# Mutations in a minibinder against a Campylobacter upsaliensis AMP-binding enzyme

Target, the AMP-binding enzyme or possibly one domain of it: ELGEIEAVLNSHEKIKNSACIFKDDKLIAFYESEEELDLKGFCKQKLPPYMIASSFVRVEKFTLNANGKIDRKILSERA

Starting design, a minibinder of 86 residues: SEAEVRRLERRLARLVRNVKRAAREGDEEDAERYFSRWQRVAERLTEIDGSRETDRQLHRDFLALARMLQELEEEEEEEEEEEEED

This is the structural model for those sequences.
């Protein structure tokens, strides 16, 4: 499930947090980092091919919802 | 073998139906349990059949199932937000 992908992304030393969103039948991985990263190869080393996100989008800071969790509704609007 | 590939494919199809049913019923625990089983079977299938066709099919099924799980999680978050606002 998406938690496995997010866990792999979070294992990257330059990623502070991550969230996967679905839009237009594609999986988009957002990652919070101070710099742009090339993550497709990184994920291919750690995840099965069928789990690789279609695109990786950097955010400077995630917006949190009332429960302190990443607000995925806002991310799907940005995708 | 091809026989094992087809057996795994049938098992994956049953698991897809089980996740969908659990998601429709709002049973997040069962949906997660069936999805975890689906993932293990899918990984075994990729080990014995690494074709592009298999990978594409698994990717499509993965996206559909993960979307359903995410939708269940979002519904739970909305309920928690409404309770806190009251």
């Amino acid at each position: 499930e998406l938690g496995e992908i997010e866990a792999v992304l979070n294992s990257h030393e330059k990623i502070k947090n991550s969230a996967c969103i679905f839009k237009d039948d594609k999986l988009i991985a957002f990652y919070e980092s101070e710099e742009e990263l090339d993550l497709k190869g990184f994920c291919k080393q750690k995840l099965p091919p069928y789990m690789i996100a279609s695109s990786f989008v950097r955010v400077e800071k995630f917006t949190l919802n009332a429960n302190g969790k990443i607000d995925r509704k806002i991310l799907s609007e940005r995708a | 073998s091809e026989a094992e590939v087809r057996r795994l494919e049938r098992r994956l199809a049953r698991l897809v139906r089980n996740v969908k049913r659990a998601a429709r019923e709002g049973d997040e625990e069962d949906a997660e349990r069936y999805f975890s089983r689906w993932q293990r079977v899918a990984e075994r299938l990729t080990e014995i059949d690494g074709s592009r066709e298999t990978d594409r099919q698994l990717h499509r099924d993965f996206l559909a199932l993960a979307r359903m799980l995410q939708e269940l999680e979002e519904e739970e978050e909305e309920e928690e937000e409404e309770e806190e606002e009251d």

The site on the target combined helical residues, including L2, I5, P49, Y50 and M51, with the strand residues F22 and L27. Acidic E1, E4 and D25 and basic K73 offered polar partners. The binder met this surface with its second and third helices.

All structures and effects on binding reported here came from computation, not experiment. Each variant was built on and compared with the current lead, initially the starting design.

## L63Q and Q70E

This pair of mutations produced weaker predicted binding and was discarded. On the binder's third helix, L63 had rested against target F22 and L27, and Q70 against target L2 and F22. The variant could not be placed reliably on the target. A polar amide and a negative charge probably suited this hydrophobic patch poorly, although their effects were not separated.

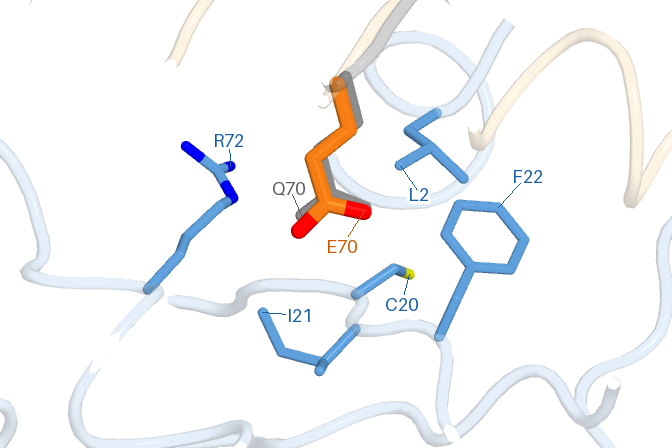
Q70E, with the variant overlaid on the earlier pose, near target L2, C20, I21, F22 and R72; close-ups show the old side chain in gray, the new in orange and target residues in blue. Throughout, dashed lines are the polar contacts of just the one model drawn; the text counts only contacts that most of the models share.

## E81S

In the model, E81S appeared neutral for binding, and the lead was unchanged. Binder E81, in the acidic end of the third helix, had only grazed target N65, A66, N67 and K73, and serine made no lasting contact. Binder T46 also lost its packing against target Y50, at no evident cost.

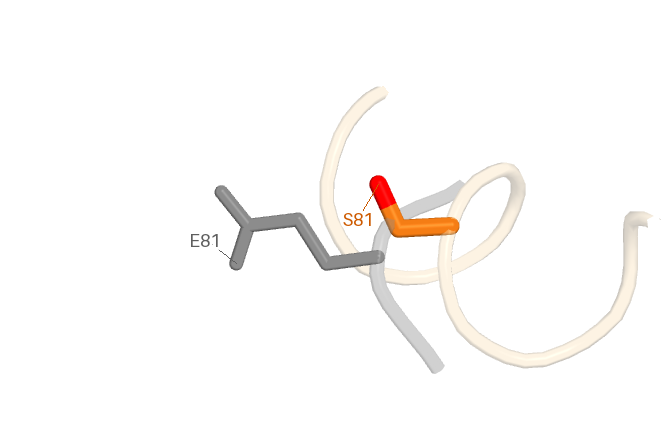
E81S, with the old binder overlaid on the new pose and no target residue near enough to draw.

## W38V

The binding prediction for W38V was a loss, so tryptophan was retained. From the binder's second helix, W38 had packed against target Y50, and with valine no credible complex emerged. Valine is hydrophobic but far smaller, which suggested that the position needed the reach and broad face of the indole ring.

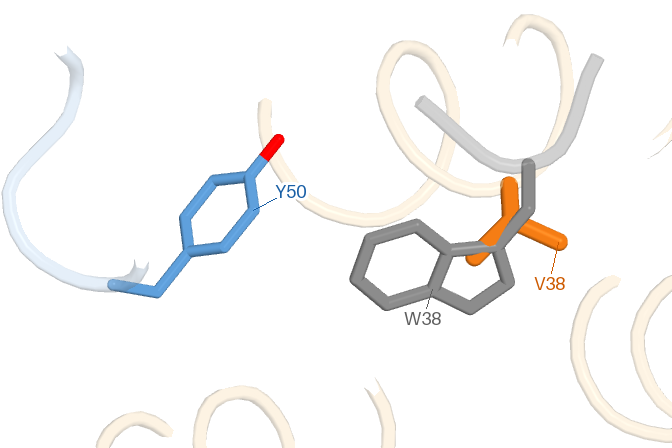
W38V beside target Y50.

## F35W and E80L

Relative to the current lead, F35W with E80L gave an equivalent predicted binder and was not adopted. On the second helix, tryptophan lay against target E1 just as phenylalanine had. Near the binder's C-terminus, leucine could not reproduce the hydrogen bond from E80 to target N67, while binder E77 gained a salt bridge to target K69. These peripheral polar contacts may have been interchangeable or simply worth little.

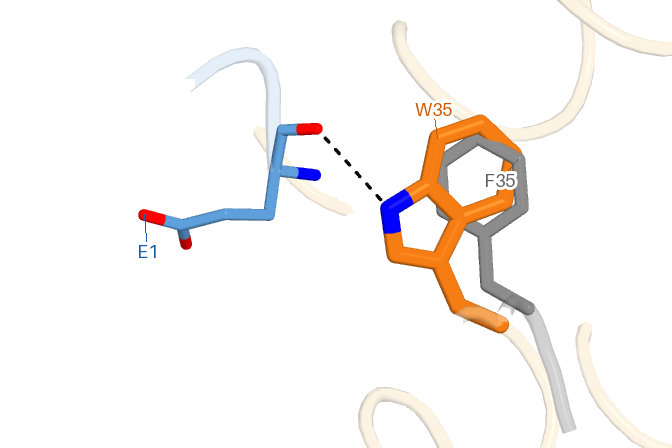
F35W beside target E1.

## R67K

When R67K was introduced, the modelled complex was about as tight as before, and arginine stayed. On the binder's third helix, R67 had packed against target F22 and formed a salt bridge with target D25. Lysine kept the packing but lost the bridge, implying that this ion pair added little.

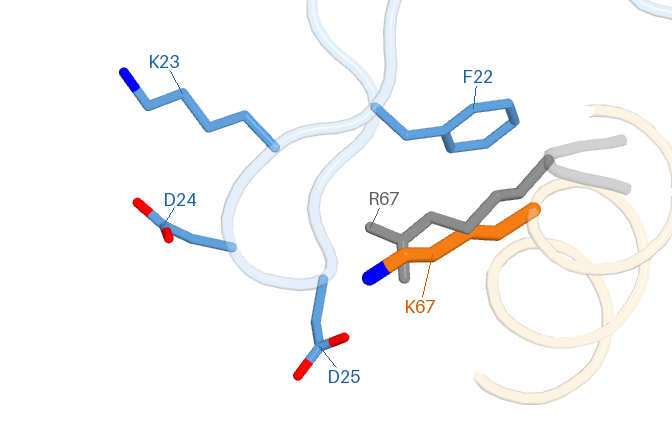
R67K with target F22, K23, D24 and D25.

## A42K and L58I

These mutations together produced weaker computed binding and were set aside. Binder A42 on the second helix and L58 on the third had both contacted target Y50, and the variant had no dependable pose. A long, charged lysine may have crowded the tyrosine, or the β-branched isoleucine may have fitted it less well than leucine.

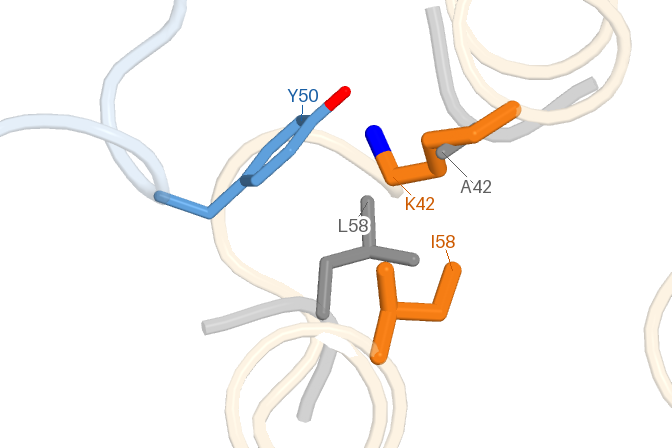
A42K and L58I around target Y50.

## E32D and F62E

The combination of E32D and F62E appeared to compromise predicted binding and was dropped. Binder E32, on the second helix, had sat near the like-charged target E1, and aspartate preserved that charge. Binder F62, on the third, had packed against target I5, Y50 and M51. No trustworthy pose was obtained. Placing a carboxylate among these hydrophobic side chains was the likelier cause, though this variant did not isolate it.

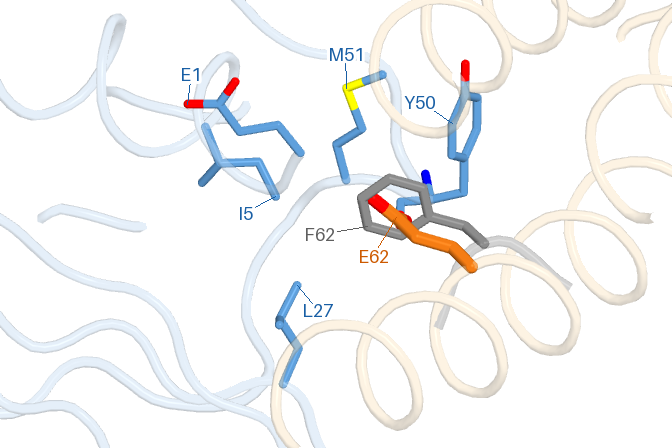
F62E with target E1, I5, L27, Y50 and M51.

## Q39R and A66Y

The prediction for Q39R with A66Y was essentially no change in binding, and neither was kept. On the second helix, Q39 had hydrogen-bonded to target E4 and the backbone of target E1, and packed against target M51. Arginine retained the M51 contact, formed a salt bridge with E4 and made a backbone hydrogen bond to target Y50.

On the third helix, A66 had touched target L2 and F22, whereas tyrosine lay against L2 and L27 and hydrogen-bonded to the backbone of target C20. Binder F35 and L69 also reached target L2. The contacts did not explain why this brought no net gain.

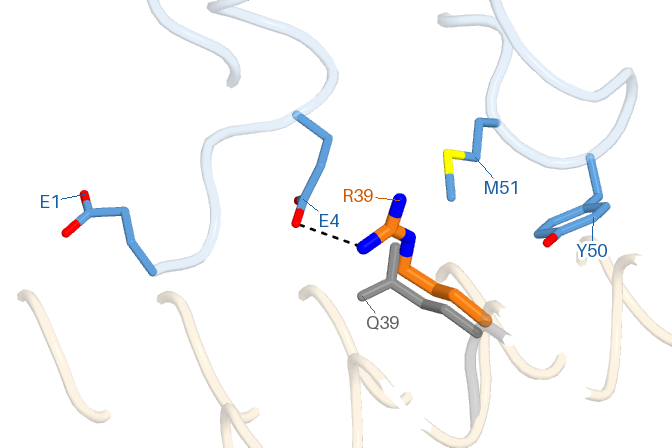
Q39R with target E1, E4, Y50 and M51.

## H59R and A66G

Compared with the current lead, H59R with A66G gave a far better predicted binder, and it became the new lead. On the third helix, H59 had packed against target Y50 and hydrogen-bonded to its backbone. Arginine kept both interactions and added hydrogen bonds to target S54 and the backbone of target I52. Its long side chain and guanidinium donors seemed well suited to this loop.

Glycine gave up the packing of A66 on target L2 and only brushed target F22. Meanwhile, binder F62 reached F22 and binder Q70 hydrogen-bonded to its backbone, while binder Q39 lost its bond to target E4. Removing the methyl group may have let the helix settle differently, but neither mutation could be credited alone.

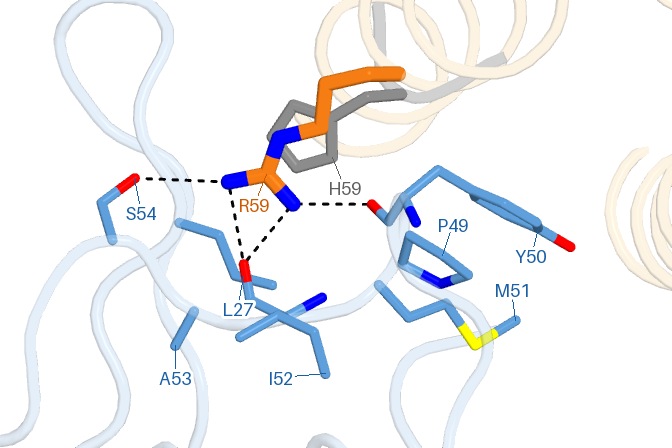
H59R with target L27 and the stretch from P49 to S54.

## F62N

When F62N was introduced, the modelled complex was much weaker, so phenylalanine remained. In the current lead, binder F62 had packed against target I5, F22, Y50 and M51, linking the helical and strand portions of the site. The asparagine variant found no convincing pose. Together with the earlier glutamate variant, this pointed to a need for hydrophobic bulk, since even an uncharged polar residue failed to substitute.

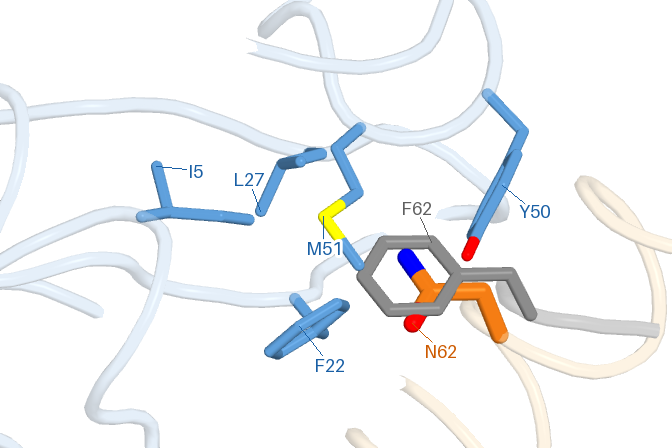
F62N among target I5, F22, L27, Y50 and M51.

## E85N

E85N left predicted binding essentially unaltered and was not carried forward. Neither glutamate nor asparagine made a persistent target contact from this penultimate position of the binder, so removing the charge presumably mattered little.

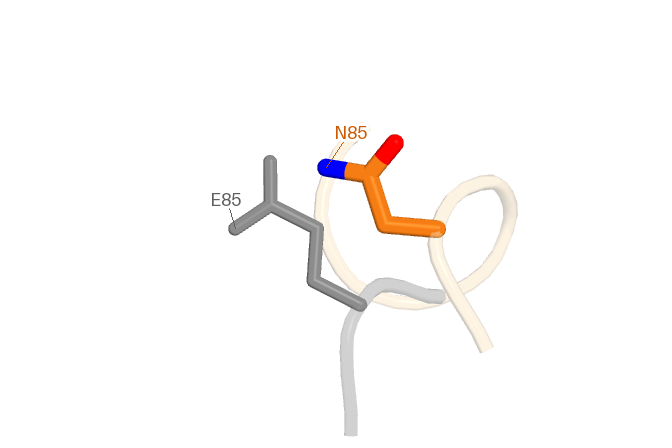
E85N, with the old binder overlaid on the new pose and no target residue within drawing range.

## A42V and G66L

In the model, A42V with G66L appeared to impair binding, and the lead stood. Valine still packed against target Y50, and leucine reached target L2 and L27, where glycine had merely skimmed F22. Elsewhere, binder Q39 lost target M51 but regained its hydrogen bond to target E4, binder T46 lost Y50, and binder E53 and T54 met target P49.

The added bulk may have shifted the helices. Size at position 66 was not a sufficient explanation, however, since tyrosine had been tolerated there in another background.

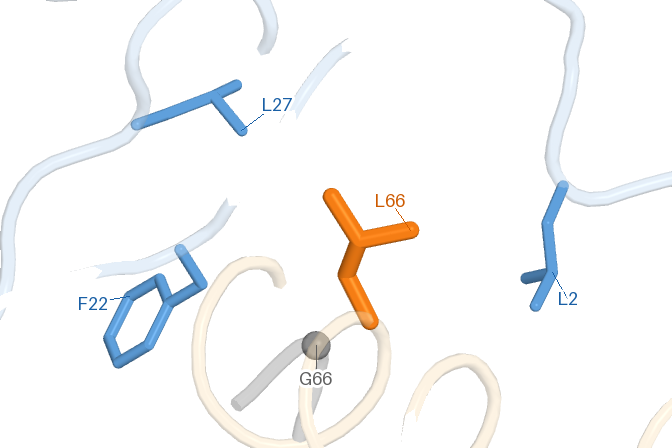
G66L with target L2, F22 and L27.

## E81D

The computed verdict on E81D was no change in binding, and glutamate stayed. In the current lead, binder E81 formed a salt bridge with target K73. The shorter aspartate kept the charge but made no stable contact, suggesting that the bridge was dispensable.

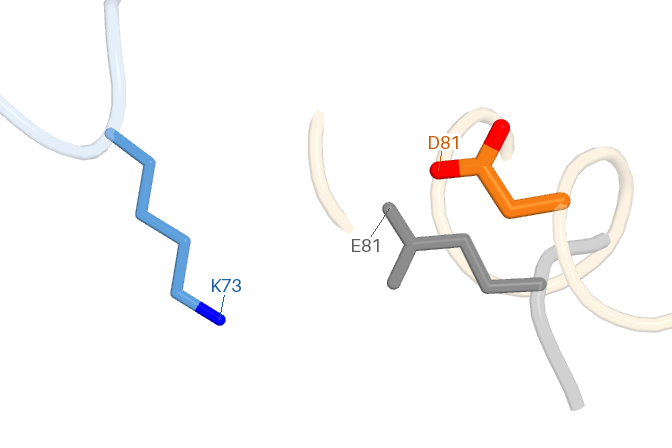
E81D near target K73.

## E81K

Relative to the current lead, E81K gave an equivalent predicted binder and was not retained. Reversing the charge removed the salt bridge to target K73 and put no steady contact in its place. With serine, aspartate and lysine all tolerated, binder position 81 appeared to contribute little.

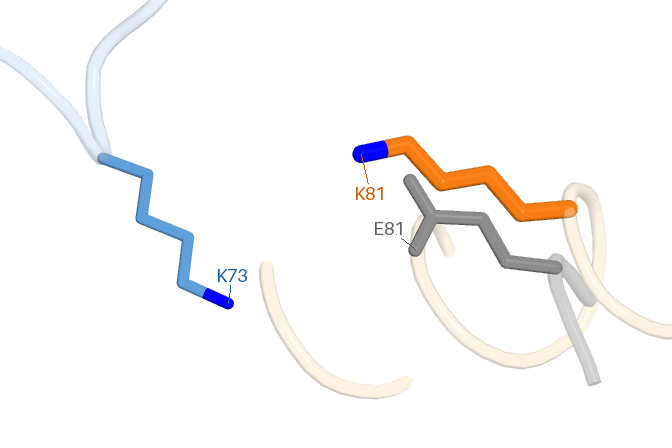
E81K near target K73.

## D55T and E77N

When D55T and E77N were introduced, the modelled complex was tighter, and both entered the lead. Early in the binder's third helix, D55 had by then only skirted target P49 and Y50. Threonine packed against P49, and binder T46 switched from Y50 to P49. Binder E77 had made marginal contact with target N65, and asparagine held none. An uncharged, methyl-bearing side chain plausibly suited the proline ring better than a carboxylate, although the mutations were tested only together.

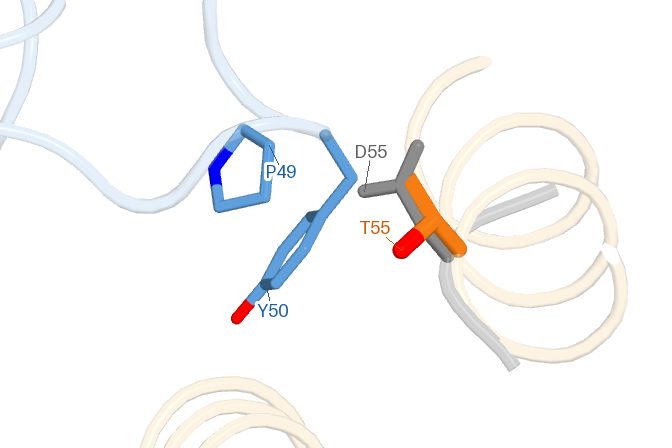
D55T with target P49 and Y50.

## E43T

E43T produced tighter predicted binding and was carried forward. On the binder's second helix, E43 had made a backbone hydrogen bond with target Y50. Threonine hydrogen-bonded to Y50 and also packed against target P48, while binder T46 recovered Y50 without leaving P49. The gain belonged to this mutation alone, and probably reflected a compact side chain offering both a hydroxyl and a nonpolar surface.

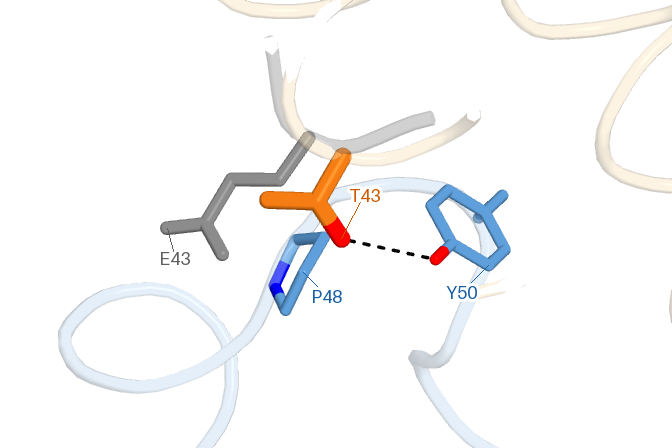
E43T with target P48 and Y50.

## The final design and the preferences of the site

The best design carried E43T, D55T, H59R, A66G and E77N. It had a confidently modelled interface and was predicted to bind far better than the starting design.

Final sequence: SEAEVRRLERRLARLVRNVKRAAREGDEEDAERYFSRWQRVATRLTEIDGSRETTRQLRRDFLALGRMLQELEEEENEEEEEEEED

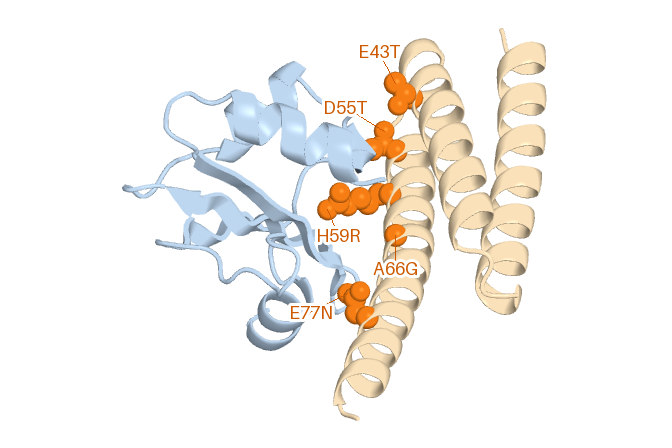
The whole final complex, with the target in pale blue, the binder in pale orange and side chains that differ from the start as orange spheres.

The predictions favored a binder that surrounded target Y50 and covered the hydrophobic surface running to F22. Large aromatic side chains at binder positions 38 and 62 had the clearest support. Evidence from paired mutations also favored keeping alanine at 42, leucine at 58 and 63, and glutamine at 70.

Around this core, the predictions favored threonine at binder position 43, against target P48 and Y50. They also supported threonine at 55, against target P49, and arginine at 59, donating hydrogen bonds to the target loop, though each was tested only in a pair. Glycine at 66 accompanied the largest gain without being shown to cause it.

The changes to avoid, by these predictions, were shrinking W38, making F62 polar or charged and, less certainly, enlarging A42 or adding polarity against target F22 and L27. Salt bridges to target D25 and K73, and the substitutions tried alone in the binder's acidic tail, made little computed difference to binding.